User: The target is a YqcC-like domain-containing protein from Psychrosphaera, and the binder is a nanobody.

Target sequence: MFIYQQCSNLLIQLEQDLKQLELWSEQTPTIEQLSSVQPFAVDTLAFEQWLQFIFIPKMSYLVNAQTALPKNMAILPMAEESFKHQQVTPLLTTITQLDQLISADLPK

Starting nanobody: QLQLVESGGGLVQAGGSLRLSCTASGSVSVEGWFRQGPGKEREFVAYIFIALGRTYYADSVKGRFTISRDNAKNTLYLQMNSLKSEDTAVYYCAALNFLSDGKPVWGKGTRVTVSS

In silico complex, binder last:
Amino acid sequence: MFIYQQCSNLLIQLEQDLKQLELWSEQTPTIEQLSSVQPFAVDTLAFEQWLQFIFIPKMSYLVNAQTALPKNMAILPMAEESFKHQQVTPLLTTITQLDQLISADLPK
Amino acid sequence: QLQLVESGGGLVQAGGSLRLSCTASGSVSVEGWFRQGPGKEREFVAYIFIALGRTYYADSVKGRFTISRDNAKNTLYLQMNSLKSEDTAVYYCAALNFLSDGKPVWGKGTRVTVSS
């Protein structure tokens, strides 16, 4: 129970971080881009697009259905590389908290 | 296995309105409308991200088209107002489920003709 509410709160914060940093897009990827099977959709999406259009919607579904969250999630290294030339500290903080929450190996 | 069935296409005068429907046979994460005009490539019209209820539109249809969903009926709608001749196309419903590794599923399409 606590992990889903904590995850939901962090997803809300993640969306707000993206908007404040002007990384939230009003244009959508194609449906083919959204269907990428590569990690982080690196072949079709920028990392902030993957966060907005794949990660947040997928995690929101899992939280709402109280379905098992992914184990060993590690998105912080990709975020650090993707934003290495930008000041995105609030976003990296939220991503760190998400990685720590899921990787804590909590029940469920 | 997932199947999409569109309906609601037809002939309409410029300035008129039409509503398209798409019924899905199973669970979907993202659902949308695409269109292909004569001699053109298929283009995005609108998406809905179902868990969040969040919608996105192509610039060419913003303010004129509205995507919506009746989750109880598992049915997607596209309300098309202020139709123009350039909206003439075959309209396709498409869907994706992020919990599967499958490709997008497409309907067979429904034809919309806007006469001047």
């Amino acid at each position: 129970m606590f992990i889903y509410q904590q995850c939901s709160n962090l997803l809300i914060q993640l969306e707000q971080d993206l908007k404040q940093l002007e990384l939230w897009s009003e244009q959508t990827p194609t449906i083919e881009q959204l269907s990428s099977v590569q990690p982080f959709a690196v072949d079709t999406l920028a990392f902030e697009q993957w966060l907005q259009f794949i990660f947040i919607p997928k995690m929101s579904y899992l939280v709402n259905a109280q379905t098992a969250l992914p184990k060993n999630m590690a998105i912080l290294p990709m975020a650090e590389e993707s934003f290495k030339h930008q000041q995105v500290t609030p976003l990296l903080t939220t991503i760190t908290q998400l990685d720590q929450l899921i990787s804590a190996d909590l029940p469920k | 296995q997932l199947q999409l069935v569109e309906s609601g296409g037809g002939l309409v005068q410029a300035g008129g309105s039409l509503r398209l429907s798409c019924t899905a046979s199973g669970s979907v994460s993202v659902e949308g409308w695409f269109r292909q005009g004569p001699g053109k490539e298929r283009e995005f019209v609108a998406y809905i991200f179902i868990a969040l209820g969040r919608t996105y539109y192509a610039d060419s249809v913003k303010g004129r088209f509205t995507i919506s969903r009746d989750n109880a009926k598992n049915t997607l709608y596209l309300q098309m107002n202020s139709l123009k001749s350039e909206d003439t196309a075959v309209y396709y419903c498409a869907a994706l489920n992020f919990l599967s590794d499958g490709k997008p599923v497409w309907g067979k399409g429904t034809r919309v003709t806007v006469s001047s």

What is the site like?

Advisor: It is mostly helical, with a loop from target Trp24 to Pro29. Hydrophobic target residues such as Ile31, Phe53 and Tyr61 lie among charged ones such as Glu15 and Lys58. All structures and binding effects here are computed, not measured. Nanobody numbering simply follows the chain.

User: Each variant builds on the best design so far. What does nanobody Phe98→Glu do?

Advisor: Phe98 rests against target Ile54 and Lys58. Predicted affinity falls sharply, and no reliable binding arrangement emerges. Glutamate could in principle pair with lysine, but the ring's hydrophobic contact probably matters more.

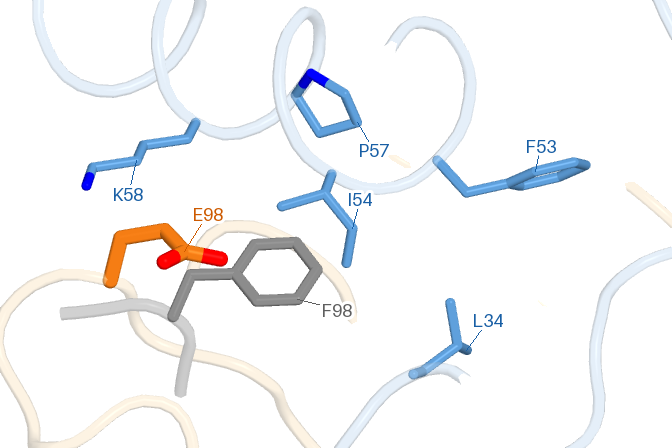
Phe98→Glu near target Ile54 and Lys58, with the old side chain gray, the new one orange and target residues blue. These views use one predicted model apiece and draw its polar contacts as dashes; the description keeps to bonds found in a majority of the models.

User: What about Gly53→Ser?

Advisor: Gly53 has no consistent target contact. The calculation favors serine, which is kept. It makes no steady contact either, but the backbone of binder Ala51 gains a hydrogen bond to target Asn64, suggesting an indirect effect.

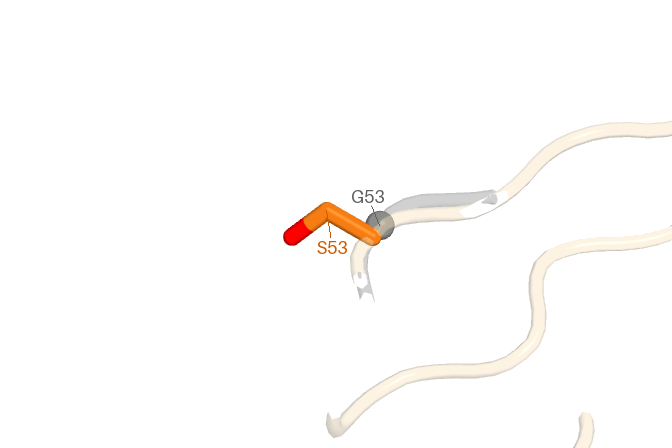
Gly53→Ser, with no target residue close enough to draw.

User: And Val28→Thr?

Advisor: Binder Val28 also lacks a steady partner. Predicted affinity rises, so the mutation carries forward. Threonine stays off the target too, leaving the gain unexplained by contacts.

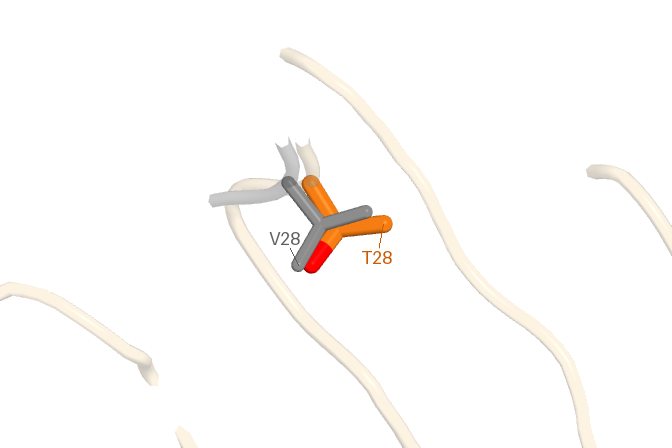
Val28→Thr, with no target residue nearby.

User: How do Tyr47→His, Leu52→Val, Leu96→Pro and Phe98→Ser fare together?

Advisor: Tyr47 touches target Thr28, Ile31 and Leu34 and hydrogen-bonds to the target backbone. Leu52 meets target Pro57 and Ser60; Leu96, target Ile31, Leu34 and Ser35; and Phe98, target Ile54 and Lys58. The variant is strongly disfavored by the calculation and has no dependable placement. Lost packing is plausible, but no single mutation can be blamed.

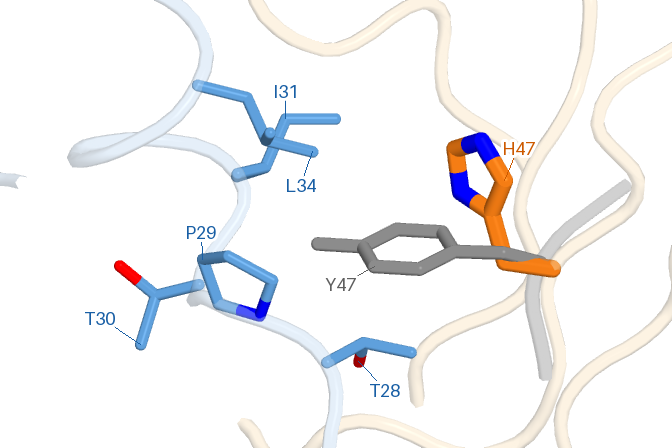
Tyr47→His overlaid on the earlier pose, near target Thr28, Ile31 and Leu34.

User: What happens with Tyr56→Arg?

Advisor: Tyr56 lies against target Thr28 and Phe53 and hydrogen-bonds to target Gln52. Arginine is expected to reduce affinity greatly. The modelled complex becomes uncertain, perhaps because a flexible, charged chain cannot replace the ring's packing.

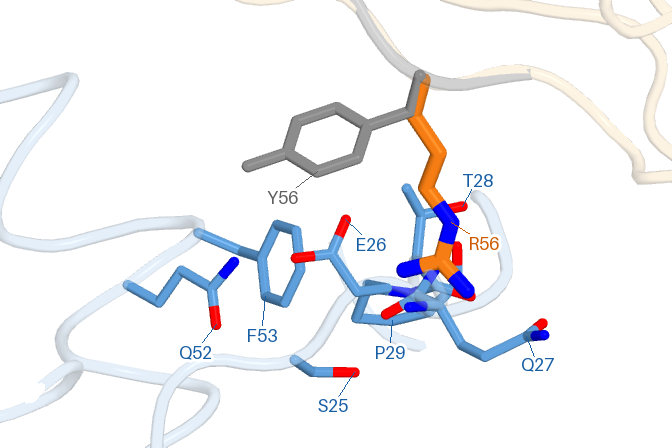
Tyr56→Arg overlaid on the earlier pose, near target Thr28, Gln52 and Phe53.

User: And Ala51→Tyr?

Advisor: Ala51 sits against target Ser60 and Tyr61. Predicted affinity falls steeply. The new ring touches target Tyr61 and Asn64 but leaves Ser60, so it may be too bulky to sit where the methyl does.

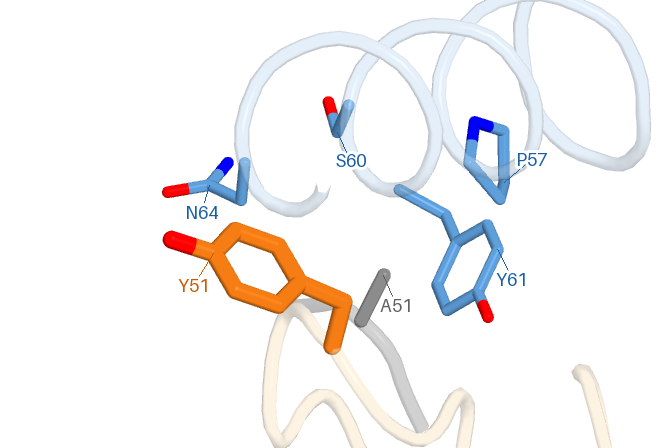
Ala51→Tyr beside target Ser60, Tyr61 and Asn64.

User: What does Arg54→Glu do?

Advisor: Arg54 forms a salt bridge with target Glu15 and leans on target Trp24. The calculation heavily disfavors the swap. Glutamate still meets Trp24 but puts negative charge beside Glu15, probably causing repulsion. Binder Leu52 and Leu96 also lose contact with target Pro57 and Ser35, respectively.

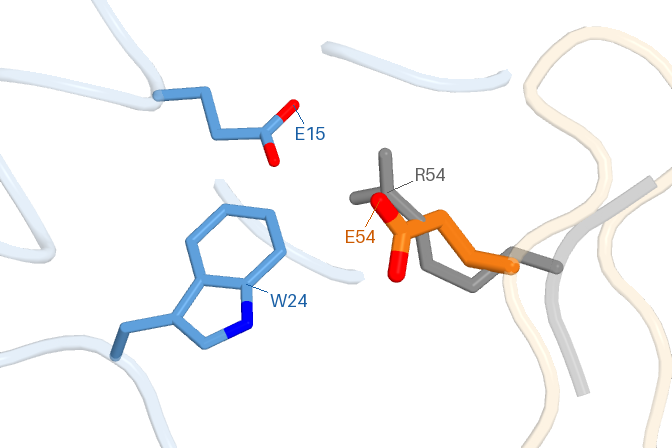
Arg54→Glu beside target Glu15 and Trp24.

User: What about going back with Ser53→Gly?

Advisor: Ser53 has no steady target partner. Predicted affinity is essentially unchanged, and serine stays. Glycine adds no contact, while binder Leu52 loses touch with target Pro57. Serine's earlier benefit may therefore be uncertain or dependent on context.

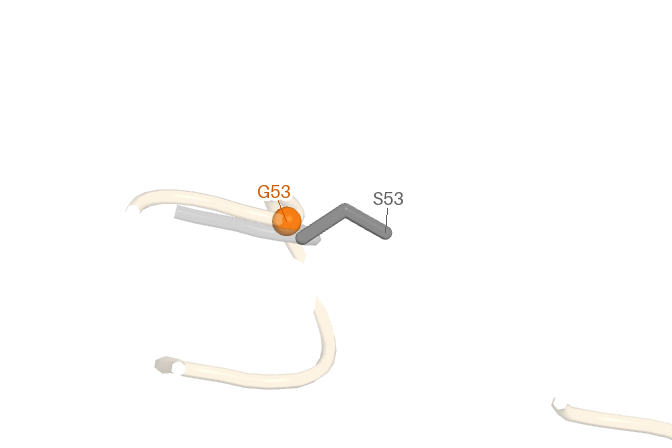
Ser53→Gly, with no target residue within drawing range.

User: Suppose Leu52→Tyr, Arg54→Lys, Phe98→Ile and Gly102→Ile come together?

Advisor: Leu52 contacts target Pro57 and Ser60, Arg54 target Glu15 and Trp24, and Phe98 target Ile54 and Lys58. Gly102 grazes target Ser35. The set is expected to reduce affinity severely, and it yields no convincing complex. Charge is preserved, so altered shapes may be responsible, though the individual effects cannot be separated.

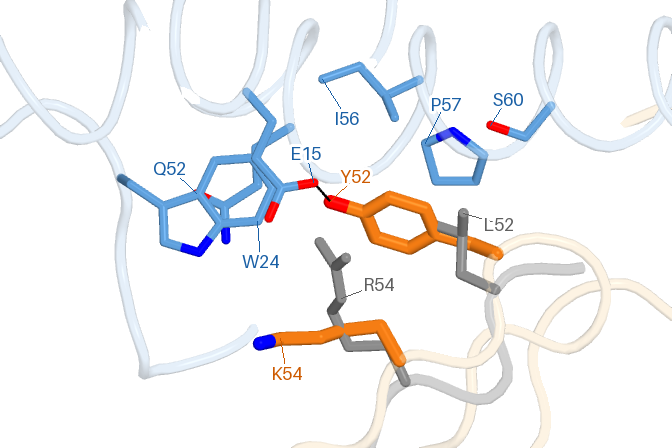
Leu52→Tyr and Arg54→Lys near target Glu15, Trp24, Pro57 and Ser60.

User: And Arg54→Leu alone?

Advisor: This replaces the partner of target Glu15 and Trp24. Predicted affinity falls sharply, with no trustworthy pose. Leucine brings no repelling charge, which suggests that the salt bridge itself matters.

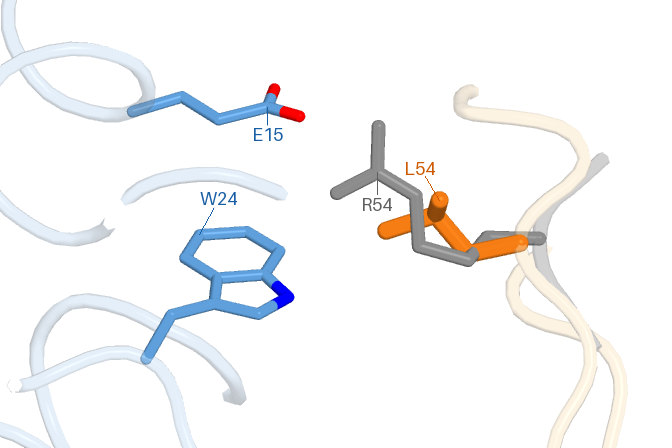
Arg54→Leu beside target Glu15 and Trp24.

User: How about Ala51→Ile, Tyr56→Met, Ala94→Val and Leu99→Tyr?

Advisor: Ala51 meets target Ser60 and Tyr61, and Tyr56 target Thr28, Gln52 and Phe53. Ala94 brushes target Ile31, while Leu99 covers target Lys58, Tyr61 and Leu62. The calculation disfavors the combination.

Val94 now presses on target Ile31, and Tyr99 hydrogen-bonds to the backbone of target Lys58. However, Met56 lacks the bond to target Gln52, and binder Tyr47 and Pro104 lose target Ile31 and Ser35, respectively. Those losses may outweigh the gains.

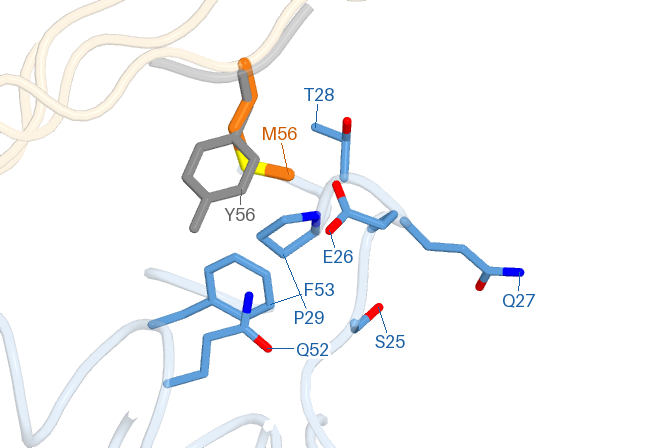
Tyr56→Met near target Thr28, Pro29, Gln52 and Phe53.

User: What does Ala51→Phe do?

Advisor: The alanine's methyl adjoins target Ser60 and Tyr61. Phenylalanine is expected to reduce affinity greatly, and the nanobody cannot be placed reliably. As with tyrosine, there seems to be too little room for a ring.

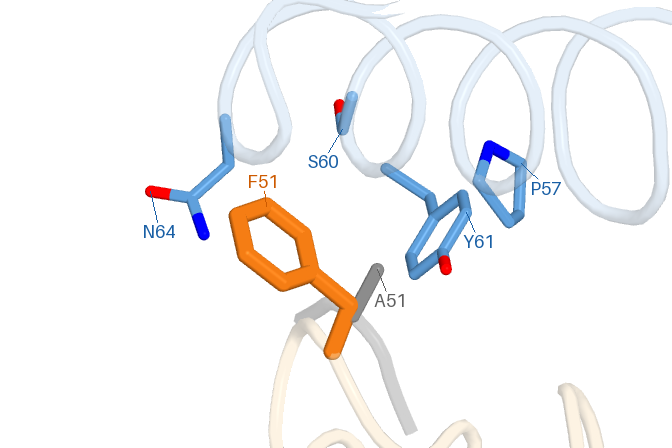
Ala51→Phe beside target Ser60 and Tyr61.

User: And Ala95→Trp?

Advisor: Ala95 makes no lasting target contact. The mutation is strongly disfavored by the calculation, leaving no clear binding mode. Such a large side chain might disturb the nanobody's own packing beneath the loop carrying Leu96 and Phe98.

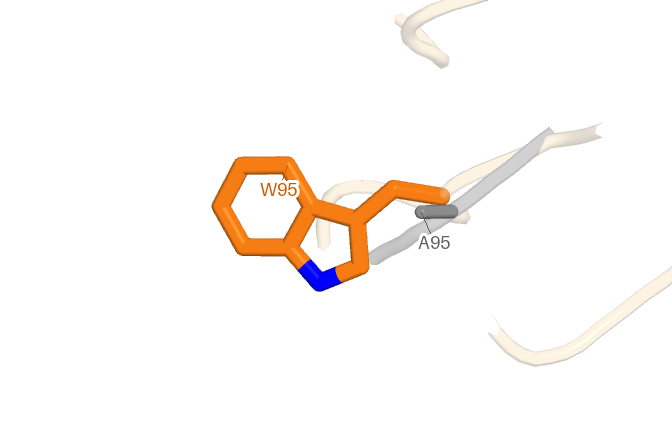
Ala95→Trp overlaid on the earlier pose, with no target residue nearby.

User: What about Pro104→Leu?

Advisor: Pro104 nestles against target Ile31 and Ser35. Predicted affinity falls. Leucine keeps Ile31 but trades Ser35 for target Glu32, and binder Leu96 loses target Ile31. Proline's compact, rigid ring may help position this loop.

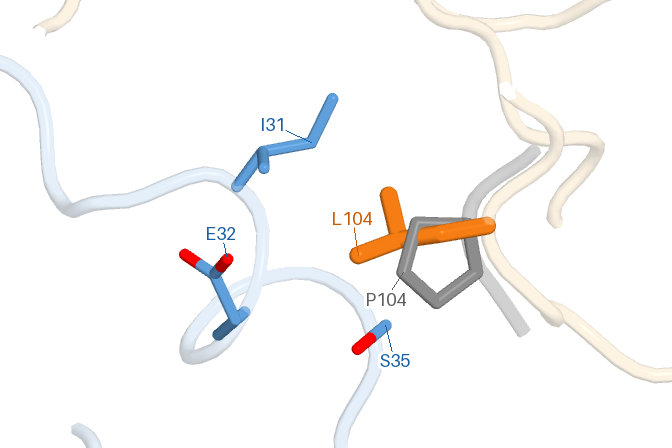
Pro104→Leu near target Ile31, Glu32 and Ser35.

User: And Leu99→Phe?

Advisor: Leu99 lies on target Lys58, Tyr61 and Leu62. Phenylalanine is expected to enhance affinity and joins the best design so far. It touches the same residues, so its broader ring probably fits the surface formed by the lysine's carbon chain and its hydrophobic neighbors more fully.

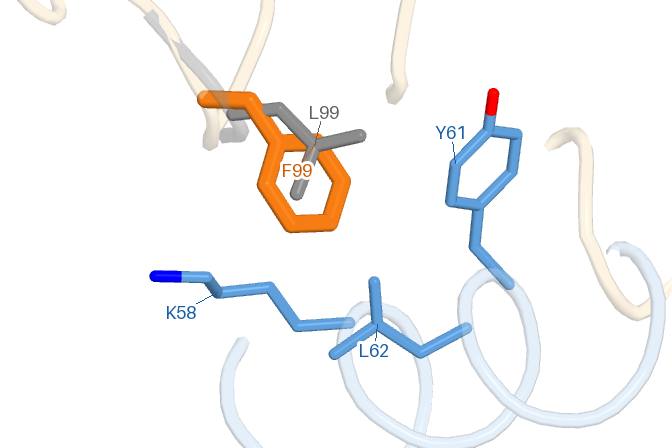
Leu99→Phe beside target Lys58, Tyr61 and Leu62.

User: What follows from Ala51→Ile, Arg54→Tyr, Phe99→Leu and Ser100→Glu?

Advisor: Ala51 touches target Ser60 and Tyr61, Arg54 target Glu15 and Trp24, and Phe99 target Lys58, Tyr61 and Leu62. Ser100 has no regular partner. Predicted affinity falls steeply.

Ile51 and Leu99 retain their positions' contacts, Glu100 adds none, and Tyr54 replaces the salt bridge with a hydrogen bond. Losing both arginine's charge and the ring at 99 could explain the result, though neither change is isolated here.

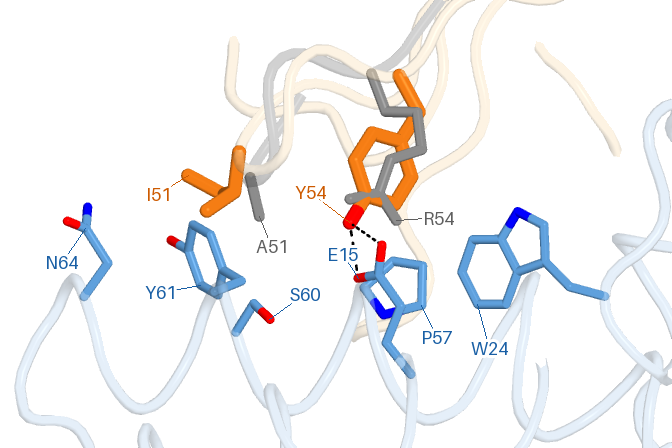
Ala51→Ile and Arg54→Tyr near target Glu15, Trp24, Ser60 and Tyr61.

User: How about Glu31→Met, Tyr47→Gln, Ser53→Gly and Gly102→Ser?

Advisor: Binder Glu31 and Ser53 lack steady contacts, and Gly102 skims target Ser35. Tyr47 covers target Thr28, Ile31 and Leu34 and hydrogen-bonds to the backbone of target Pro29 and Ile31. The calculation favors this variant, and all four mutations are kept.

Gln47 gives up tyrosine's interactions for a hydrogen bond to target Thr28. Met31 and Gly53 stay off the target, and Ser102 remains marginal. Binder Phe44 gains contact with target Thr28, and Tyr56 with target Glu26. The nanobody may settle better against the target loop, but no one mutation can take the credit.

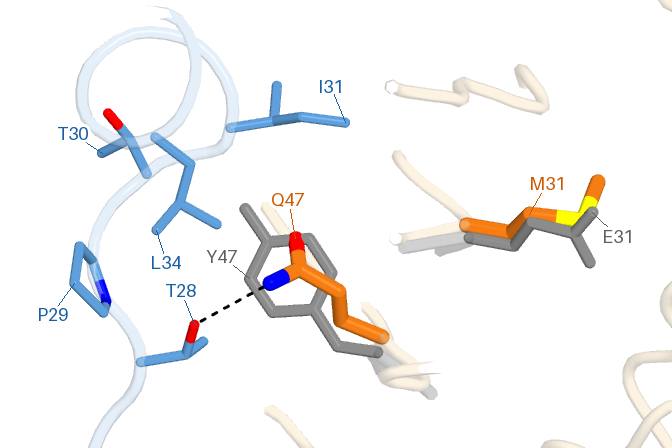
Tyr47→Gln and Glu31→Met near target Thr28, Ile31 and Leu34.

User: Which design is best overall?

Advisor: That variant, whose predicted affinity is far above the start's and whose interface is modelled with confidence. It carries Val28→Thr, Glu31→Met, Tyr47→Gln, Leu99→Phe and Gly102→Ser, with position 53 back to glycine.

Final sequence: QLQLVESGGGLVQAGGSLRLSCTASGSTSVMGWFRQGPGKEREFVAQIFIALGRTYYADSVKGRFTISRDNAKNTLYLQMNSLKSEDTAVYYCAALNFFSDSKPVWGKGTRVTVSS

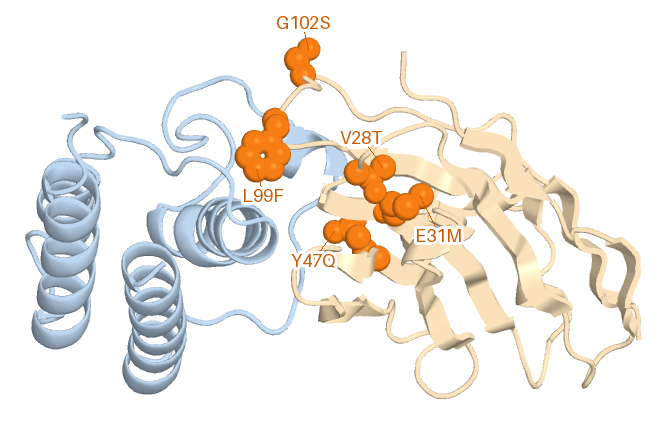
The final complex, with the target pale blue, the binder pale orange and side chains that differ from the start as orange spheres.

User: What does this target want from a binder?

Advisor: The predictions favor hydrophobic coverage of its helices. Aromatic Phe98 and Phe99 suit the patch formed by target Ile54, Lys58, Tyr61 and Leu62, while binder Phe34, Leu96, Pro104 and Trp106 gather around target Ile31. They also favor Arg54 for pairing with target Glu15, Tyr56 against target Thr28 and Phe53, and a small residue at binder position 51. Position 47 can be polar glutamine, at least alongside its accompanying mutations.

On the binder, the calculations argue against rings at 51, tryptophan at 95, leucine at 104, glutamate at 98, arginine at 56, and removing or reversing the positive charge at 54.